The target is a helix-turn-helix domain-containing protein from the Patescibacteria group.

Target sequence: MSLGDDWPDLLTVKEVAKILRVAPLTVKRWGKRGKLPAIRINSRGDRRYKKEAVLWLLGAQPTEAGQTSNQ

Starting nanobody, numbered sequentially like the target: QVQLVESGGGLVQVGGSLRLSCVVSGSVSEMVVIGWYRQAPGKRREMVADILRSETAIYAGSVKGRFTISRDNAKKTSYLQMNNVKPEDTGVYYCRLLSDDIYWGQGTQVTVSS

Here is the predicted structure of the unmutated complex.
Amino acid sequence: MSLGDDWPDLLTVKEVAKILRVAPLTVKRWGKRGKLPAIRINSRGDRRYKKEAVLWLLGAQPTEAGQTSNQ
Amino acid sequence: QVQLVESGGGLVQVGGSLRLSCVVSGSVSEMVVIGWYRQAPGKRREMVADILRSETAIYAGSVKGRFTISRDNAKKTSYLQMNNVKPEDTGVYYCRLLSDDIYWGQGTQVTVSS
Repeated sequence: MSLGDDWPDLLTVKEVAKILRVAPLTVKRWGKRGKLPAIRINSRGDRRYKKEAVLWLLGAQPTEAGQTSNQ
Repeated sequence: QVQLVESGGGLVQVGGSLRLSCVVSGSVSEMVVIGWYRQAPGKRREMVADILRSETAIYAGSVKGRFTISRDNAKKTSYLQMNNVKPEDTGVYYCRLLSDDIYWGQGTQVTVSS
């Protein structure tokens, strides 16, 4: 079983916060600092995060088998 | 101000073992993920292992079964136990912390010799 296999393709702030055991504000701060890009899905500014982006934040690259990681 | 200091690097024979330590100091709000990356000469920096707050560990395929990552939250420290080392494990090993931001250590050299 690989990390993220049971995650939705797009995660809410609350879902990311739960997975990483952090406050939702911390997740939003990562977005503001360019570490976790957020997708805004409506005029209210609700955020979604691609599963791939969360995995990259954790250092888990989808194609990593001795390949270079993004830096 | 957050500082990460790696230690335990050095010369190790092929098939041998080495233990790296990374101590986090300063005003750290939380250690969400702490891990180890390495860079060999002429190559890009690559993930070796990460460990989440839950203690779920993630390993690069090239080190799975040989390396073990752990964390001691009370000491703000991560350890990388490197067993059965191979020449391709040679490189500078960097500690990486995901907290309120991403922080990097200065690196420690690991050299695997025959």

All structures and binding effects described here are computed, and none has been measured.

## Variant 1: L98V

L98V weakens predicted binding relative to the starting nanobody, which remains the template, the best design so far. Leu98 in CDR3 packs against the target's Trp30 and Leu57, whereas the valine variant yields no reliable binding pose. Valine is also hydrophobic, but may be too short to bridge these helical residues.

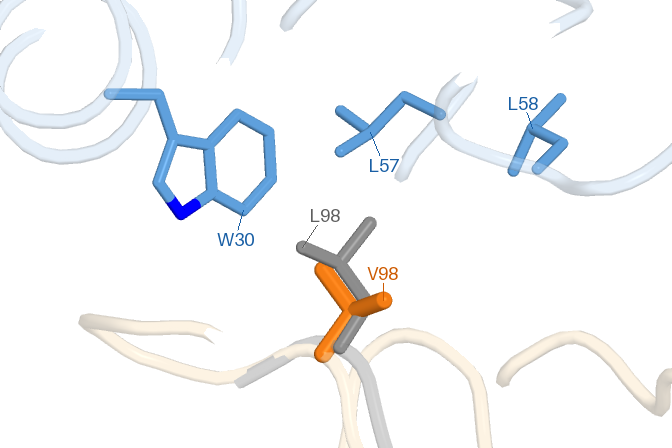
L98V near target Trp30, Leu57 and Leu58, with the old side chain gray, the new one orange and target residues blue. Each close-up shows one of several predicted models, with close polar atoms joined by dashes; a bond that most other predictions lack is treated as absent in the text.

## Variant 2: R53K

R53K is expected to help and enters the template. Like the arginine it replaces, Lys53 in CDR2 lies against the target's Arg21 and hydrogen-bonds to its backbone. The unchanged contacts do not explain the gain.

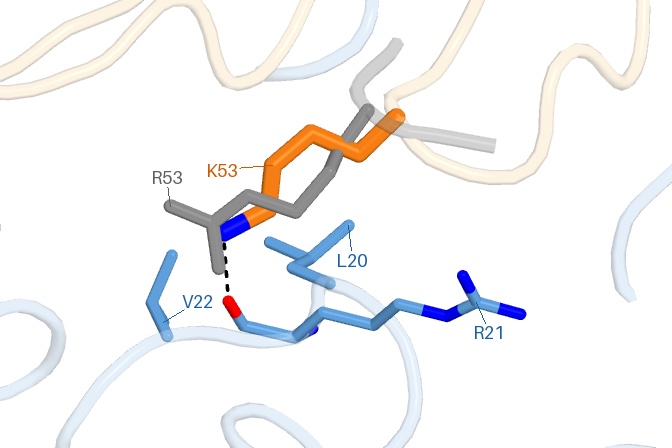
R53K beside target Leu20, Arg21 and Val22.

## Variant 3: D50I

With D50I, predicted binding is much stronger, and the mutation is carried forward. Asp50 in CDR2 only grazes the target's Leu58, Gly59 and Ala60, while isoleucine packs against Leu58 and Ala60. The pose shifts, and the binder's Arg96 gains a hydrogen bond to the backbone of target Leu58. A hydrophobic side chain probably suits this nonpolar patch better than a carboxylate, which is costly to remove from water.

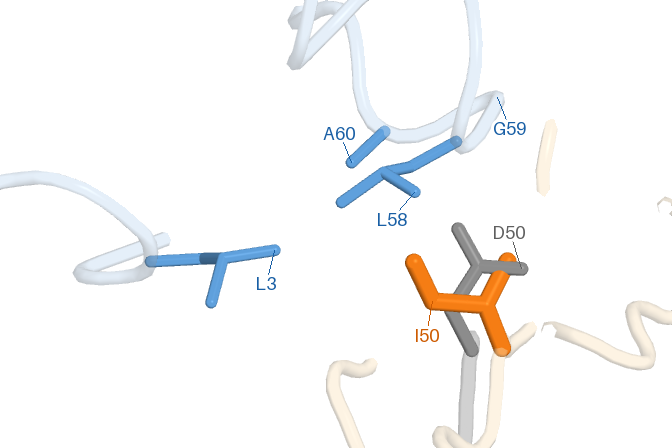
D50I with target Leu3, Leu58, Gly59 and Ala60.

## Variant 4: E55L

E55L leaves predicted binding about the same and is not retained. Neither glutamate nor leucine at this CDR2 position makes a lasting contact, so the added hydrophobicity appears to have no partner on the target.

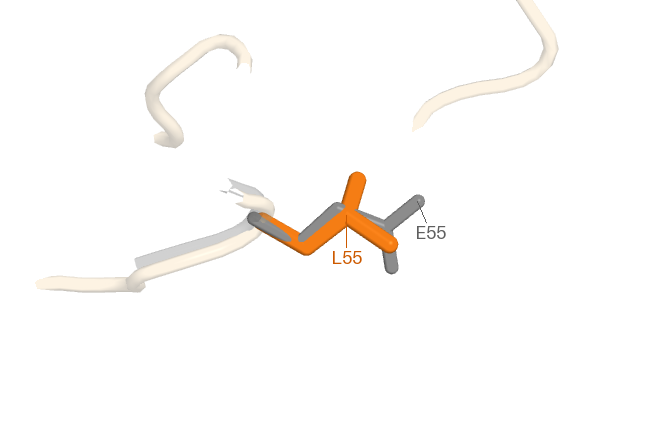
E55L, with no target residue close enough to be drawn.

## Variant 5: V32I + V33W + K53M + L98Y

V32I + V33W + K53M + L98Y is strongly disfavored by the calculation. In the template, Val32 of CDR1 rests on target Val22 and Trp30, Val33 brushes target Leu58, and Lys53 and Leu98 make the contacts already described. The variant has no dependable pose. Larger side chains may crowd the interface, but no single mutation can be blamed.

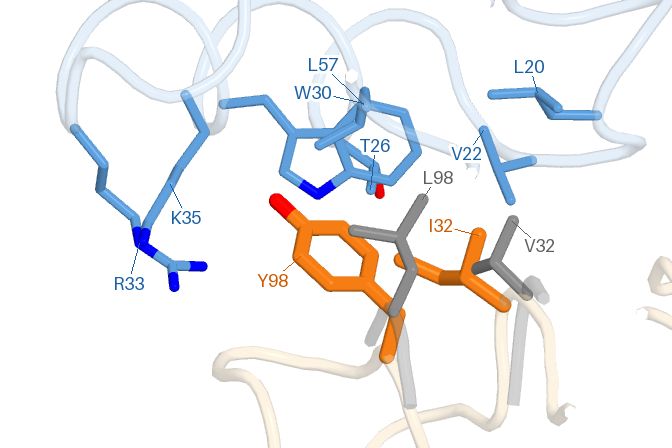
V32I and L98Y among target residues including Val22, Trp30 and Leu57.

## Variant 6: S54T + A57V + I58V + Y59T

S54T + A57V + I58V + Y59T is expected to be a stronger binder, and all four CDR2 mutations join the template. Thr54 packs against target Arg21, which serine only skims, and the binder's Val33 now packs against target Leu58. Val58 keeps isoleucine's contact with target Leu3, while binder positions 57 and 59 have no steady contact before or after. Threonine's extra methyl group may contribute, although the gain belongs to the set.

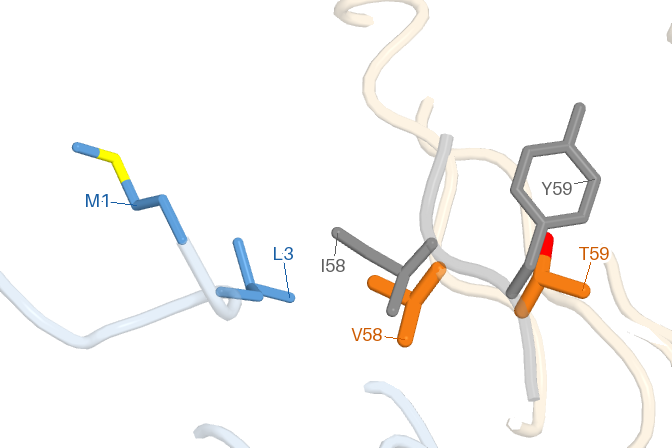
I58V and Y59T near target Met1 and Leu3.

## Variant 7: L98R

L98R is expected to hurt greatly and is discarded. Arg98 packs on target Leu57 and hydrogen-bonds to its backbone, but gives up leucine's contact with Trp30 and brings a positive charge near the target's Lys35.

The pose moves, and the binder loses the hydrogen bonds from Arg96 to the backbone of target Leu57 and Leu58, and from the Ser99 backbone to target Trp30. New contacts, including a salt bridge between binder Asp100 and target Arg29, apparently cannot offset the lost interactions and likely repulsion.

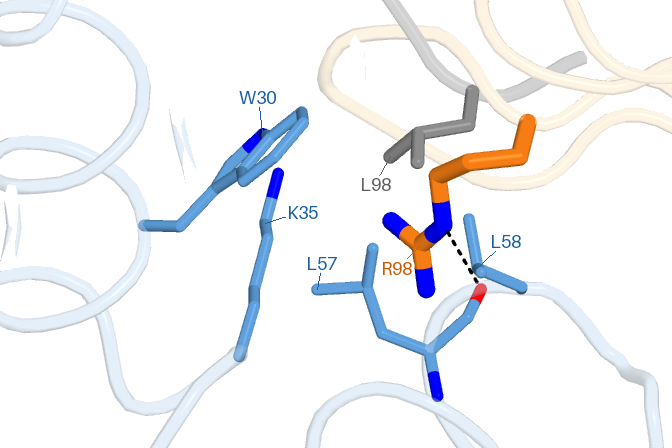
L98R with target Trp30, Lys35, Leu57 and Leu58.

## Variant 8: V32A + K53Y + L98A + S99N

Predicted binding is far weaker with V32A + K53Y + L98A + S99N, and the template stands. No credible pose emerges. The alanines shorten both Val32 and Leu98, which pack against target Trp30, plausibly leaving it poorly covered. However, Lys53 and Ser99 also form hydrogen bonds in the template, so the cause remains unresolved.

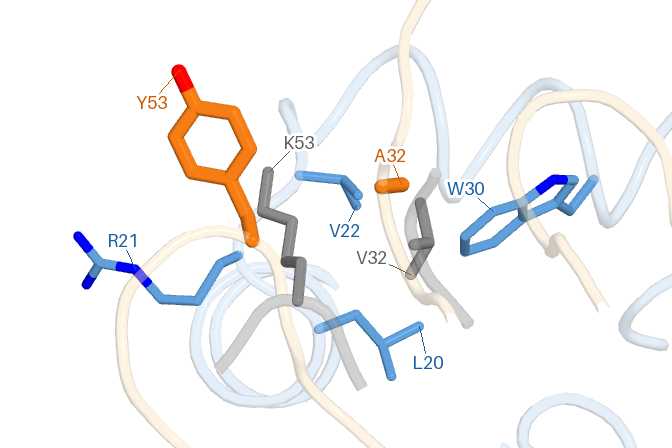
V32A and K53Y near target Leu20, Arg21, Val22 and Trp30.

## Variant 9: K53I + T54W + T56S + V58I

The calculation heavily disfavors K53I + T54W + T56S + V58I. Ile53 loses lysine's hydrogen bond and packing with target Arg21, while Trp54 spreads over target Ile19, Leu20 and Arg21. Ser56 loses threonine's faint contact with target Leu3, which Ile58 still packs against. The pose shifts, bringing binder Ile102 onto target Leu57. The added packing seems not to compensate for the losses, though the mutations' individual effects are unknown.

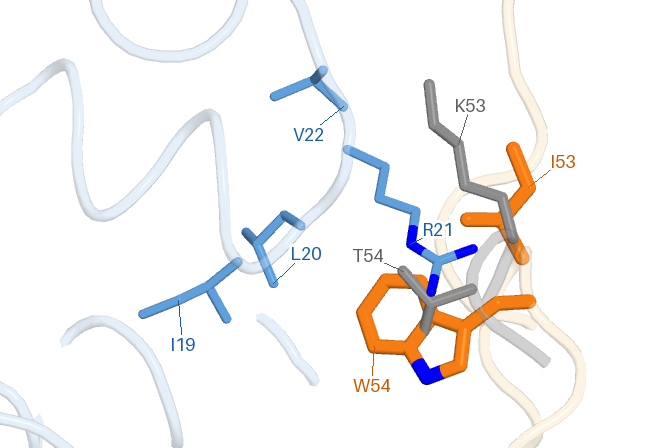
T54W and K53I beside target Ile19, Leu20, Arg21 and Val22.

## Variant 10: V32M

V32M is expected to be a much weaker binder and is dropped. Methionine keeps valine's contacts with target Val22 and Trp30 and also reaches Leu20, while a shift in pose brings binder Leu98 against target Leu58. These additions do not account for the loss. One possibility is that the longer side chain fits only by displacing the nanobody from a better position.

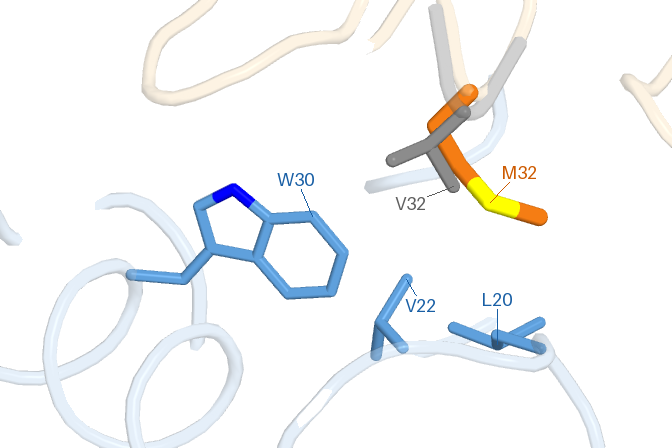
V32M against target Leu20, Val22 and Trp30.

## Variant 11: L98N

L98N makes predicted binding much weaker, so leucine stays. Asn98 hydrogen-bonds to the backbone of target Leu57 but no longer packs against that residue or Trp30. Elsewhere, binder Leu52 gains contact with target Leu3. Since asparagine is close to leucine in size, the result suggests that this site needs nonpolar surface more than another hydrogen bond.

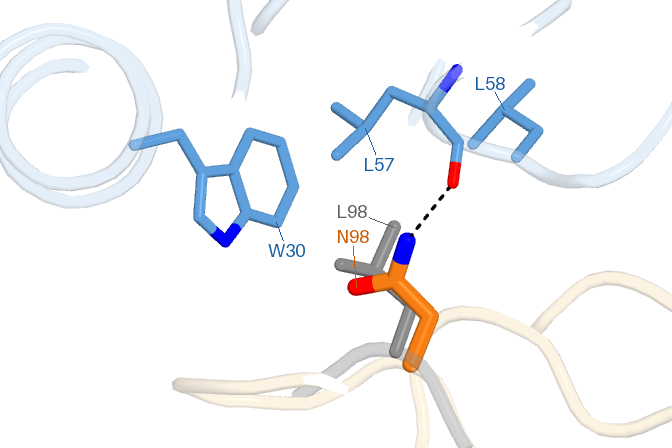
L98N near target Trp30, Leu57 and Leu58.

## Variant 12: E30D + V33L + T54N + V57A

E30D + V33L + T54N + V57A is expected to hurt substantially and is set aside. Asn54 has only a marginal contact with target Arg21, where threonine packs. Otherwise little changes: binder position 30 stays at the fringe near target Val22, Leu33 still packs on target Leu58, and binder position 57 has no steady partner. Looser packing on Arg21 may contribute, but the contacts do not readily explain so large a loss.

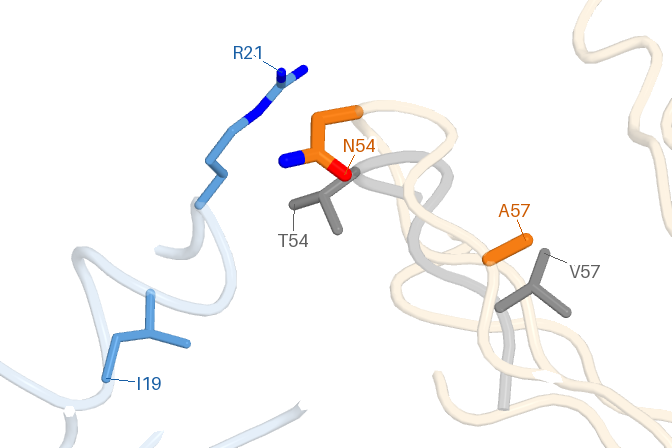
T54N and V57A with target Ile19 and Arg21.

## Variant 13: E30Q + S99V + D100G + D101E

E30Q + S99V + D100G + D101E is disfavored by the calculation, leaving the template unchanged. Gln30 remains peripheral, and binder positions 99 and 100 keep their backbone hydrogen bonds to target Trp30 and Arg33, respectively. Gly100 loses aspartate's salt bridge to Arg33, although Glu101 now packs against and pairs with Arg33 while preserving the bridge to target Lys35. One carboxylate may serve these basic residues less well than two, or glycine may loosen CDR3.

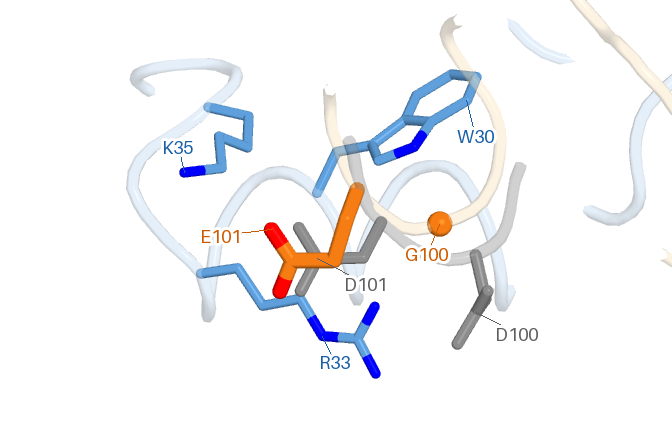
D101E and D100G beside target Trp30, Arg33 and Lys35.

## Variant 14: I50L

I50L makes little difference to predicted binding, and isoleucine is kept. In the current template Ile50 packs on target Ala60, and leucine contacts both Gly59 and Ala60. This site seems indifferent to where the side chain branches.

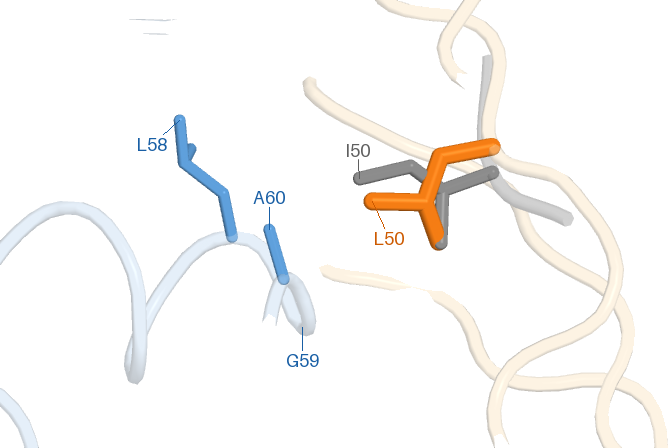
I50L near target Leu58, Gly59 and Ala60.

## Variant 15: V33F

Predicted binding is far weaker with V33F, which is not adopted. Phenylalanine extends valine's contact with target Leu58 to Leu57. Meanwhile, binder Tyr37 and Arg96 lose their hydrogen bonds to the backbone of target Gly59 and Leu58, respectively, and Ile50 leaves target Ala60. The ring probably holds this stretch of the target away from its other partners.

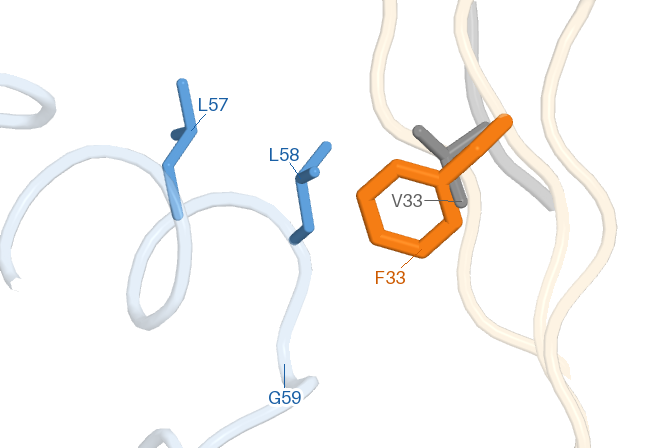
V33F against target Leu57, Leu58 and Gly59.

## Variant 16: E30D + I50L + L98W + D100T

E30D + I50L + L98W + D100T is expected to bind much more weakly than the template, and no trustworthy pose is found. I50L is neutral alone and Glu30 is peripheral, so suspicion falls on the CDR3 mutations. Tryptophan may be too bulky for leucine's place against target Trp30 and Leu57, and threonine lacks the charge to pair with target Arg33.

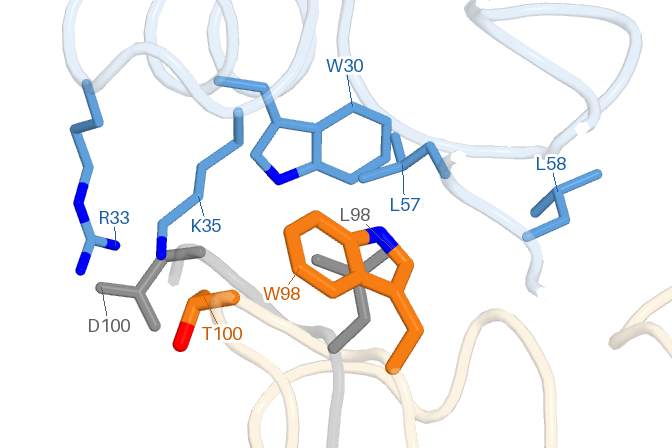
L98W and D100T among target Trp30, Arg33, Lys35, Leu57 and Leu58.

## Variant 17: V33D + K53R + R96V + D101H

V33D + K53R + R96V + D101H is also strongly disfavored by the calculation, with no convincing pose. Asp33 puts a charge where valine meets target Leu58, Val96 cannot make arginine's side-chain hydrogen bonds, and His101 removes the acid paired with target Lys35. K53R reverses an earlier predicted gain. Any of these could contribute.

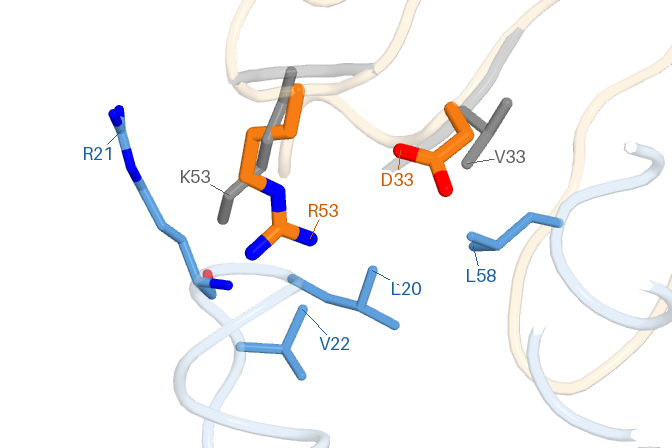
K53R and V33D laid onto the template's pose, near target Leu20, Arg21, Val22 and Leu58.

## Variant 18: I50F

I50F leaves predicted binding essentially level, and the template is retained. Phenylalanine reaches target Leu3, Leu58 and Gly59 as well as Ala60, which isoleucine already contacts. The similar results for isoleucine, leucine and phenylalanine suggest that nonpolar character matters more here than size.

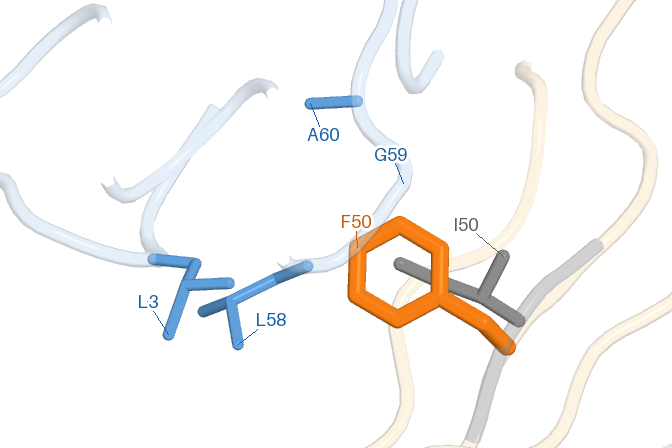
I50F with target Leu3, Leu58, Gly59 and Ala60.

## The final design and the target's preferences

The best design overall is variant 6, which carries D50I + R53K + S54T + A57V + I58V + Y59T. Its interface is modelled with confidence, and its predicted binding is much stronger than that of the starting nanobody.

Final sequence: QVQLVESGGGLVQVGGSLRLSCVVSGSVSEMVVIGWYRQAPGKRREMVAIILKTETVVTAGSVKGRFTISRDNAKKTSYLQMNNVKPEDTGVYYCRLLSDDIYWGQGTQVTVSS

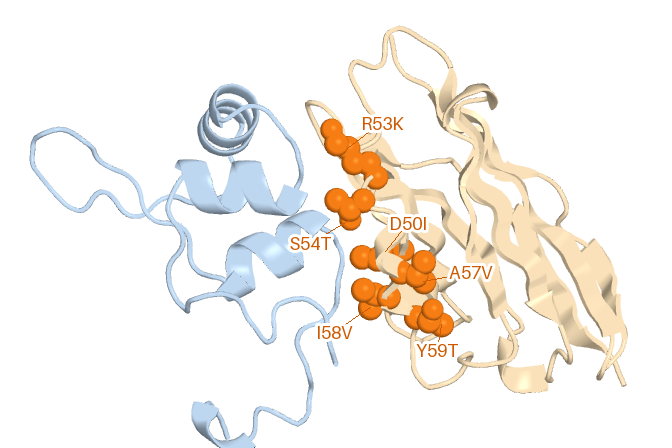
The final complex, with the target pale blue, the binder pale orange and side chains that differ from the start as orange spheres.

The predictions favor closely fitted hydrophobic side chains at the center of the interface: binder Leu98 against target Trp30 and Leu57, Val32 against target Val22 and Trp30, and Val33 against target Leu58. Binder position 50, facing target Ala60, is more permissive, with isoleucine, leucine and phenylalanine serving about equally.

Around this center, the favored design hydrogen-bonds to the target's backbone through Lys53 at Arg21, Arg96 at Leu57 and Leu58, and Tyr37 at Gly59. The binder's own backbone bonds to target Trp30 at position 99 and to Arg33 at position 100. Asp100 and Asp101 complement the target's Arg33 and Lys35, while Thr54 and Val58 pack on its Arg21 and Leu3. Apart from Lys53, none of these surrounding residues is tested alone, so their individual importance is less certain.

The predictions argue against aspartate at binder position 50, a shorter, polar or positively charged residue at 98, and added bulk at 32 or 33. Extra contacts are not favored in themselves, particularly when they come at the expense of existing packing and hydrogen bonds.